# Side-chain swaps in a minibinder for a GxxExxY protein

The target is a GxxExxY protein from the Parcubacteria group. Its site comprises an N-terminal strand and loop, a helix face, and a second strand with the loop leading into it.

Target sequence: MSIQKKALRMTTNKTDAKILHPELSFAIVGACFDVHNELGRFAREKQYADALEERFRADGLRYVREFRLGDSRNVVDFLVEEKIILELKTVRFLTTSYFRQIQNYLQQARVDLGLLINFSDIALQPRRILRISDSHSQSFVDSPGSHSDPFVDSDGPIRI

Starting binder, 66 residues: MKLNKEKIKSISFDPFLDENGNPAVIAYVQLYDTMDEEDIKEAVIERMKKKGIDPDTPFEIEVYLV

Modelled complex:
Amino acid sequence: MSIQKKALRMTTNKTDAKILHPELSFAIVGACFDVHNELGRFAREKQYADALEERFRADGLRYVREFRLGDSRNVVDFLVEEKIILELKTVRFLTTSYFRQIQNYLQQARVDLGLLINFSDIALQPRRILRISDSHSQSFVDSPGSHSDPFVDSDGPIRI
Amino acid sequence: MKLNKEKIKSISFDPFLDENGNPAVIAYVQLYDTMDEEDIKEAVIERMKKKGIDPDTPFEIEVYLV
Repeated sequence: MSIQKKALRMTTNKTDAKILHPELSFAIVGACFDVHNELGRFAREKQYADALEERFRADGLRYVREFRLGDSRNVVDFLVEEKIILELKTVRFLTTSYFRQIQNYLQQARVDLGLLINFSDIALQPRRILRISDSHSQSFVDSPGSHSDPFVDSDGPIRI
Repeated sequence: MKLNKEKIKSISFDPFLDENGNPAVIAYVQLYDTMDEEDIKEAVIERMKKKGIDPDTPFEIEVYLV
């Protein structure tokens, strides 16, 4: 069996959209895909976290597992390279409360990017959450209970 | 013109706001084997349309070989 290679990132348009921490997030997401492909969708959250930790070590990424946010009782699954909070779930579907919770974690930790990964998905759909700093730099507005994420996919893509 | 769809394991989307607050989308593509970039882009655009994602939304594609 040949060594698998991760391939590439493509920018398709002349967009000014910028991906925050593009190289680190690409490495983390790649590890998540590999773990999901290895373990399937029915493992327990701890098993996904254990496998990810091994991959982070093998890839030479610095991380803290079960990182405590200050004096609070809030613990995130991973803080990677002091730049990205990674939260793992094994739930039927992601809810707006999960997104809001991670936004709060990002504020507390003063970290600009979160990745929310539901390993129970048939096909992983990693979700990026940006820190909302001082409302002045945040341009989107959600009303609790009145609106769902406009791009929420309920199922993985169809197999071609 | 005809996409080689048998090489595609999955396409999933993450809509997000970039650092400037502008809407953007990342398409995550898993492949069983390499494909031409134009074929990957065409498959992503086709899937965006099926999911009701505005094709004018700026998007980037991240490709992972299985």

All structures are modelled, and each verdict on binding is a prediction drawn from them, not a measurement. Each mutant is made from and compared with the reference, the best design so far. Swaps are always in the binder, and target residues are marked as such.

## 1. K5Y

How does K5Y affect binding? Predicted binding is about the same. The binder's loop lysine has no steady partner, whereas tyrosine reaches target I158 and I160. Binder K9 meanwhile loses its hydrogen bond to target N37, perhaps cancelling any gain. The starting design remains the reference.

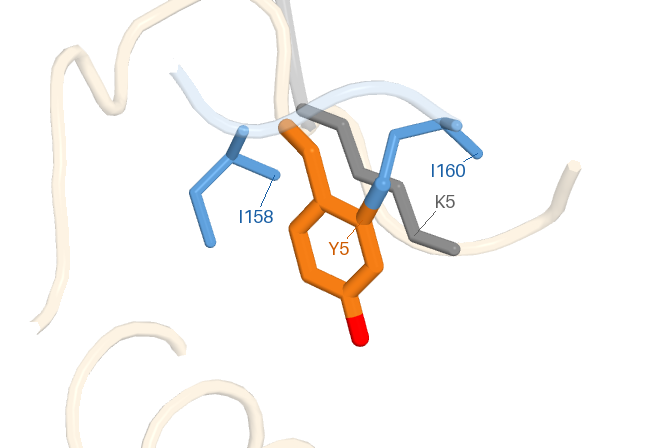
K5Y is shown with target I158 and I160, with the old side chain gray, the new one orange and target residues blue. The close-ups each come from a single predicted structure, whose polar contacts are dashed; the text follows the consensus of the predictions, so the two can differ.

## 2. K5Y, D14N, E62L

Does the mutant with K5Y, D14N and E62L bind less well than the reference? Yes, far less well, by prediction. Removing two negative charges costs the salt bridges to target R127 and R9, and position 14 also loses its hydrogen bond to the backbone of target R128. K5Y alone is neutral, so suspicion falls on the other swaps, though neither is isolated.

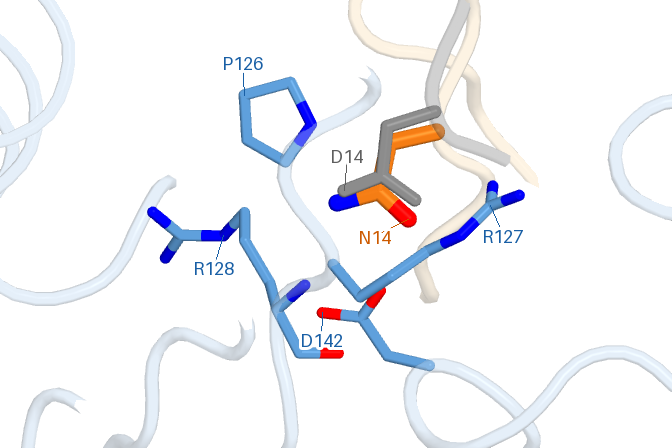
D14N is shown with target P126, R127, R128 and D142.

## 3. F13H

Is F13H beneficial, detrimental or neutral? It is predicted to be neutral and is not kept. Both residues hydrogen-bond to target Q125 through their backbone, which probably explains why the ring can be exchanged.

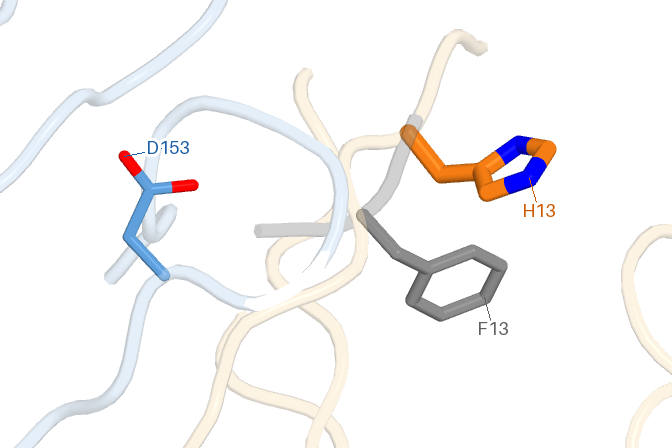
F13H is shown with target D153.

## 4. I11L, E19D, R47L

Weaker or stronger: the binder with I11L, E19D and R47L? Weaker, as modelled. Position 11 has no steady contact either way, and the shorter aspartate still meets target K18. R47L removes a faint touch on target I158 and I160, and binder K9 loses its bond to target N37. These small changes reveal no clear cause.

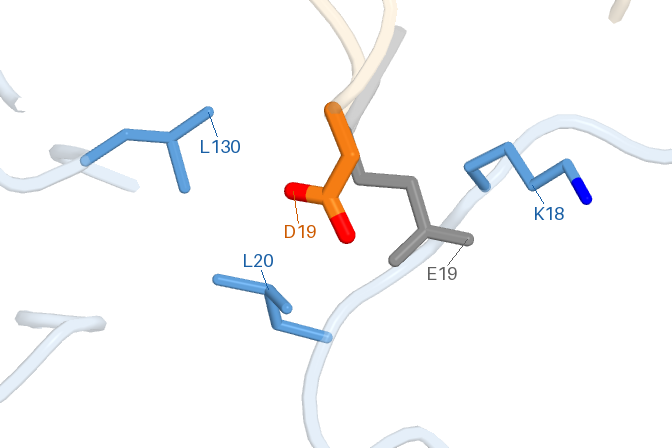
E19D is shown with target K18, L20 and L130.

## 5. K5Y, V63I, Y64I

Is the mutant with K5Y, V63I and Y64I likely to gain or lose affinity? It is expected to lose a great deal. Binder Y64 covers F26, V29, G30 and F33 on the target helix, while isoleucine, in a shifted pose, reaches only F33. V63I keeps the backbone bond to target L8, so the missing broad ring is the likeliest, though unproven, cause.

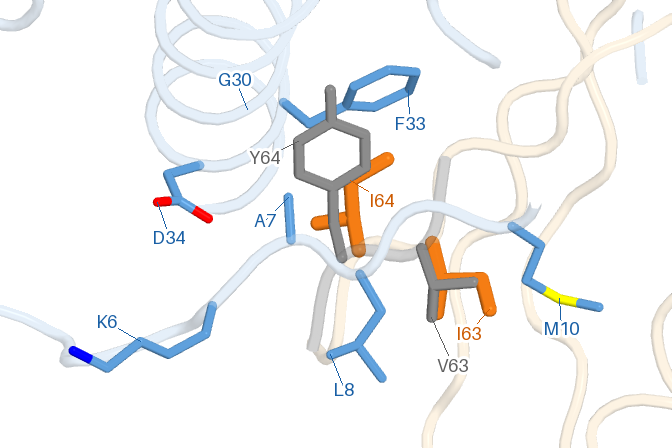
Y64I and V63I are shown with target L8, M10, G30 and F33.

## 6. F59Q

Is the F59Q mutant a weaker or stronger partner? Much weaker, the model suggests. Binder F59 rests against target T12 and bonds to it through the backbone. Polar glutamine meets target N13 instead, the binder shifts, and its E37 and I40 leave target M10. The ring may help seat the binder along this stretch.

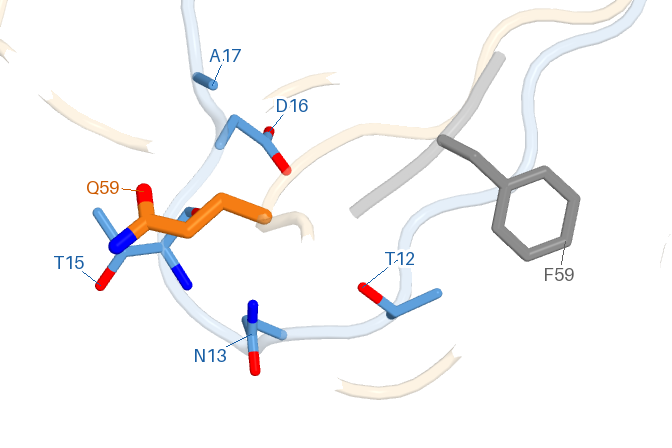
F59Q is shown with target T12 and N13, with the old binder laid onto the new pose.

## 7. Q30I

What does Q30I do to binding? Predicted binding suffers greatly. Binder Q30 lies against target F33 and hydrogen-bonds to target N37. Isoleucine's side chain cannot make that bond, a plausible cause, but the mutant cannot be placed reliably, so its contacts are unknown.

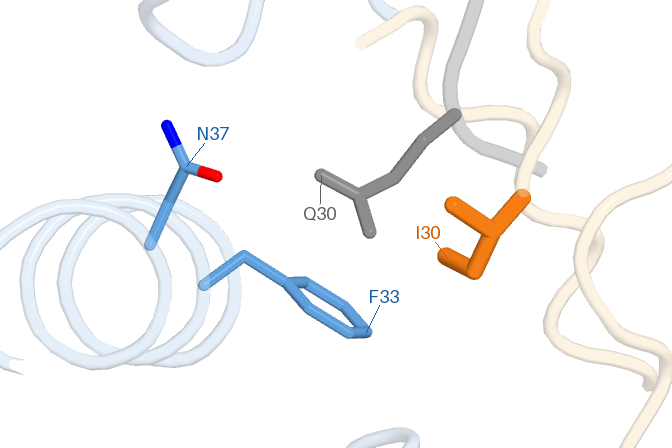
Q30I is shown with target F33 and N37.

## 8. L17G, E19D, Y32I

Do L17G, E19D and Y32I make the design bind less well? Yes, according to the prediction. Aspartate only grazes target K18, position 17 stays marginal, and position 32 has no steady contact. Glycine may loosen the binder's first strand, but E19D also appears in the earlier losing mutant 4, so the cause stays open.

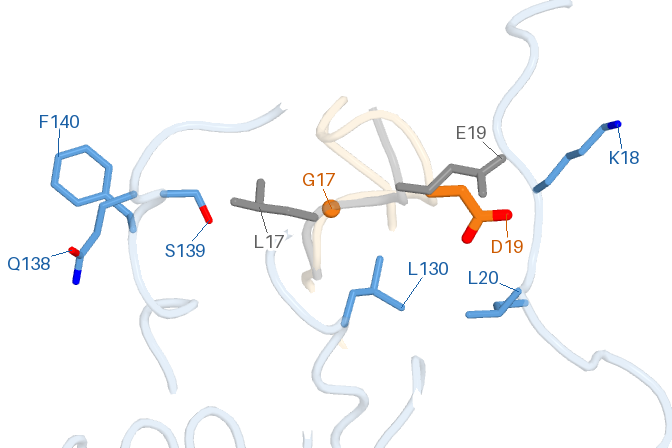
E19D and L17G are shown with target K18, L130, S139 and F140.

## 9. K9W, K41Y, Y64W

Which label fits K9W, K41Y and Y64W together: beneficial, detrimental or neutral? Strongly detrimental, as computed. K9W gives up the hydrogen bond to target N37, while K41Y keeps contact with target T12. Binder W64 still covers the helix, but the pose moves and the salt bridge to target R9 and packing against target L8 disappear. The added bulk may be hard to accommodate.

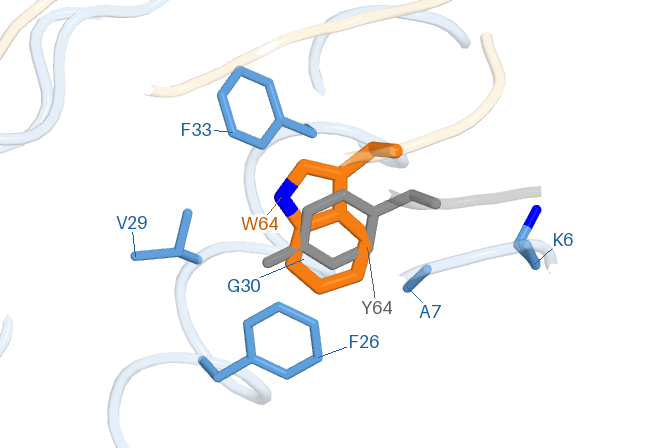
Y64W is shown with target A7, F26, V29, G30 and F33.

## 10. S12T

Weaker or stronger: the binder with S12T? Stronger, by prediction, and this mutant becomes the reference. Threonine keeps serine's hydrogen bond to the backbone of target L124 and its contact with target Q125. Its extra methyl group probably accounts for new packing against target A123 and L124, adding surface without sacrificing the hydroxyl.

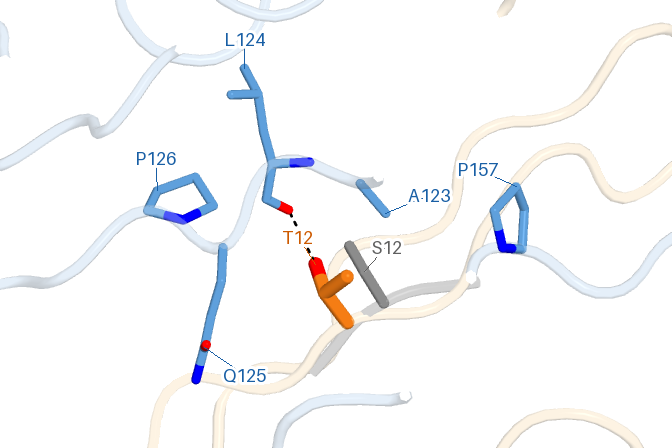
S12T is shown with target A123, L124 and Q125.

## 11. K41T, F59Y, I61W

Is affinity likely to rise or fall with K41T, F59Y and I61W? It is expected to fall. Binder T41 and W61 both meet target M10, and binder W61 and Y59 make backbone bonds to target M10 and T12. Yet the binder shifts, losing contacts with target F26, V29 and G30. The strand's gains may come at the helix's expense.

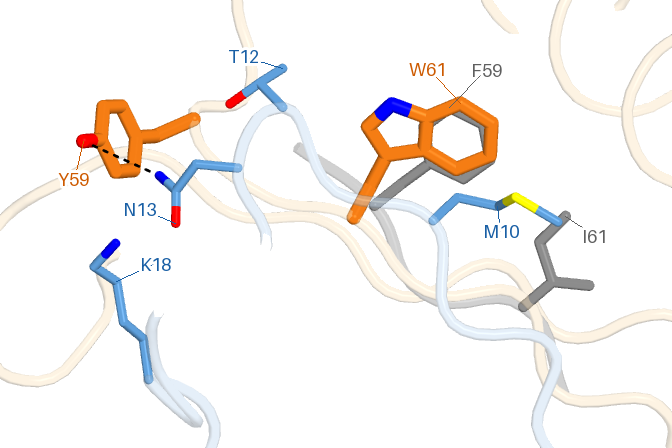
I61W and F59Y are shown with target M10 and T12, with the old binder laid onto the new pose.

## 12. F16I

Does F16I make a weaker or stronger partner? A stronger one, the model suggests, and F16I joins S12T in the reference. Phenylalanine sits against target A17 and F140, whereas isoleucine only brushes target A17 and I19. The pose shifts, but the contacts do not explain the gain.

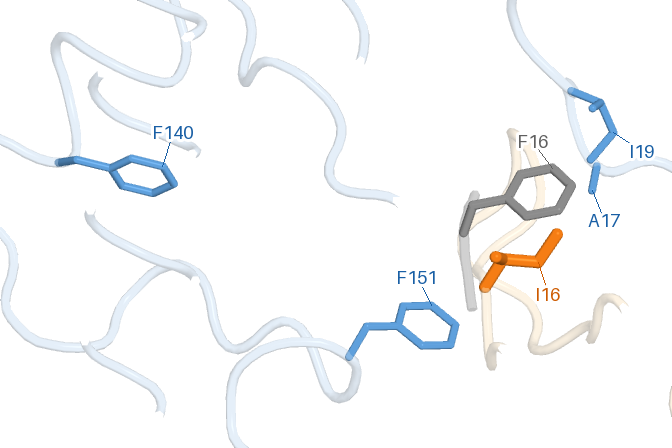
F16I is shown with target A17, I19, F140 and F151.

## 13. Q30F

How does binding respond to Q30F? Very unfavourably, by prediction. As with isoleucine, no dependable pose emerges. An aromatic ring might seem suited to target F33, but both hydrophobic replacements lack the amide that bonds to target N37, suggesting that this polar contact matters.

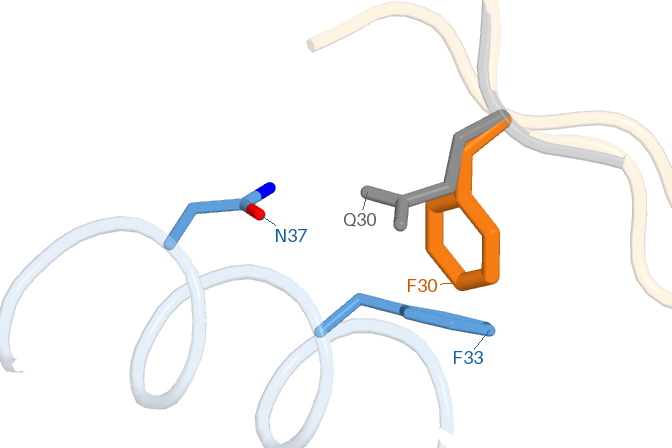
Q30F is shown with target F33 and N37, with the mutant laid onto the earlier design's pose.

## 14. F13W, E19H, E60P

Does the mutant with F13W, E19H and E60P bind less well than the reference? Yes, predicted binding is far poorer. Tryptophan reaches target F151, histidine pairs backbones with target K18, and proline meets target D16 and A17. However, the shifted binder loses contacts with target F26 and V29. Proline, lacking a backbone NH, may distort the third strand, though it is not tested alone.

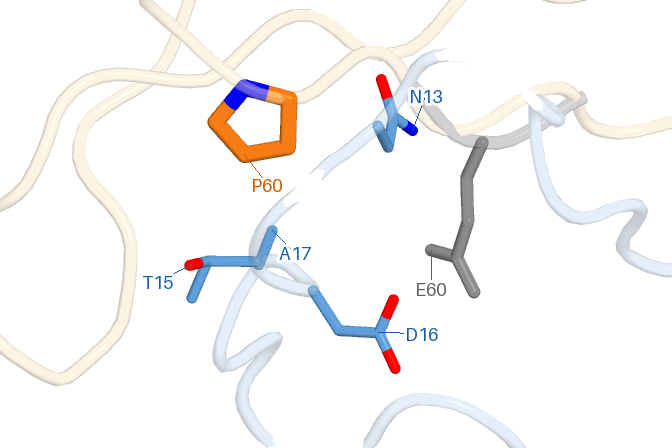
E60P is shown with target D16 and A17, with the old binder laid onto the new pose.

## 15. K9G, L17K, E37H

Are K9G, L17K and E37H jointly beneficial, detrimental or neutral? Detrimental, as modelled. Glycine has no side chain to meet target N37, and lysine loses leucine's hydrophobic contact with target F151. Histidine keeps the contact with target M10, so the first two swaps are likelier causes.

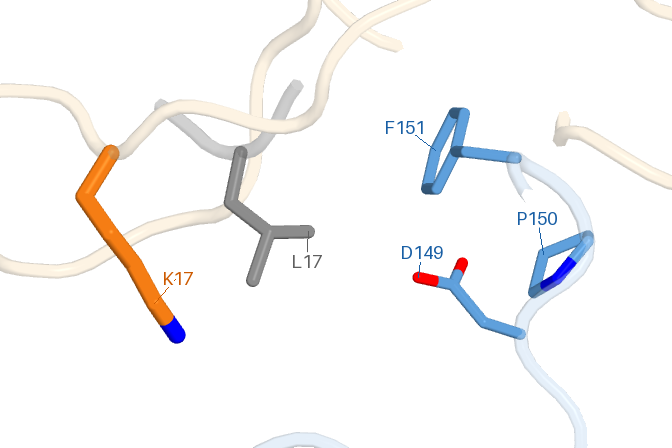
L17K is shown with target D149, P150 and F151.

## 16. S10T, A24Y, E62W

Weaker or stronger: the binder with S10T, A24Y and E62W? Stronger, as computed, and all three enter the reference. In a shifted pose, threonine firms up a faint contact with target A123, and tyrosine covers target A17 and I19 where alanine hardly reaches. Tryptophan extends glutamate's contact with target F26 to target R9, I19 and S25. Broader packing probably helps, but no single swap can be credited.

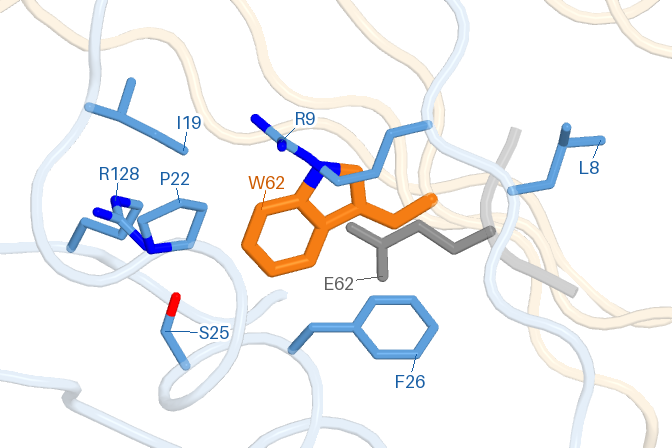
E62W is shown with target R9, I19, S25 and F26.

## 17. E19K

Is the E19K mutant likely to gain or lose affinity? Likely neither: predicted affinity holds, and the reference stays. Lysine keeps the backbone bond to target K18 and adds contacts with target I19 and L20, while the pose shifts and binder K41 leaves target T12. Charge at position 19 seems to matter little.

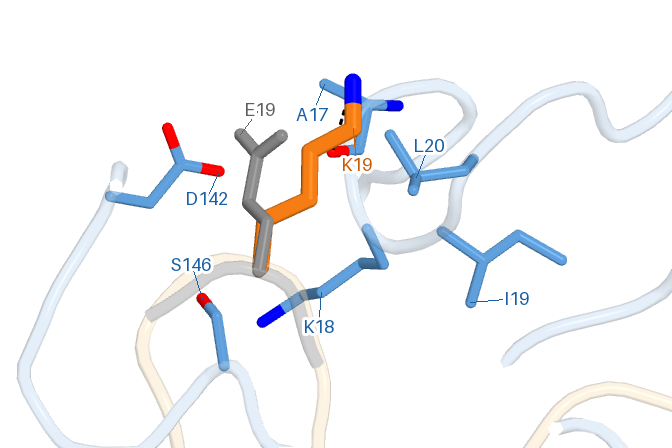
E19K is shown with target K18, I19 and L20, with the old binder laid onto the new pose.

## What the target wants

The best design carries S10T, S12T, F16I, A24Y and E62W. Its interface is modelled with confidence, and it is predicted to bind far better than the start.

Final sequence: MKLNKEKIKTITFDPILDENGNPYVIAYVQLYDTMDEEDIKEAVIERMKKKGIDPDTPFEIWVYLV

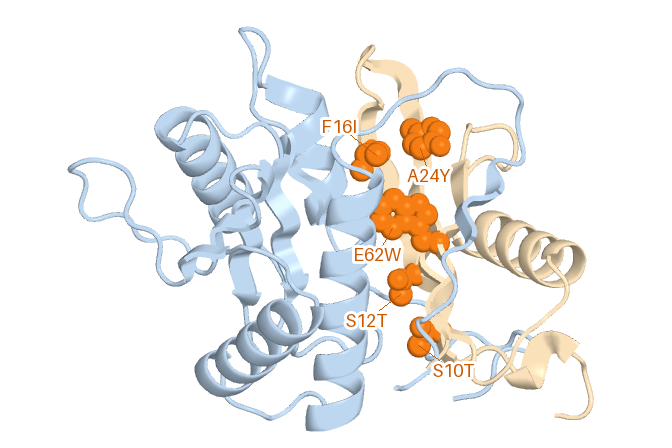
The final complex is shown with the target pale blue, the binder pale orange and side chains that differ from the start as orange spheres.

The predictions favor a binder that pairs the backbone of its I61 and V63 with target M10 and L8, keeps phenylalanine at 59, and covers the target helix with its Y28, Q30 and Y64. Beside target A123 to R128, they favor threonine at 12 and probably aspartate at 14. Isoleucine is preferred to phenylalanine at 16, and binder T10, Y24 and W62 are favored as a set. Histidine at 13 and lysine at 19 are tolerated.

The predictions argue most clearly against hydrophobic replacements at 30 and glutamine at 59. Less certainly, because the evidence comes from combined swaps, they discourage replacing binder Y64, enlarging binder I61, or putting glycine or proline into the binder's strands.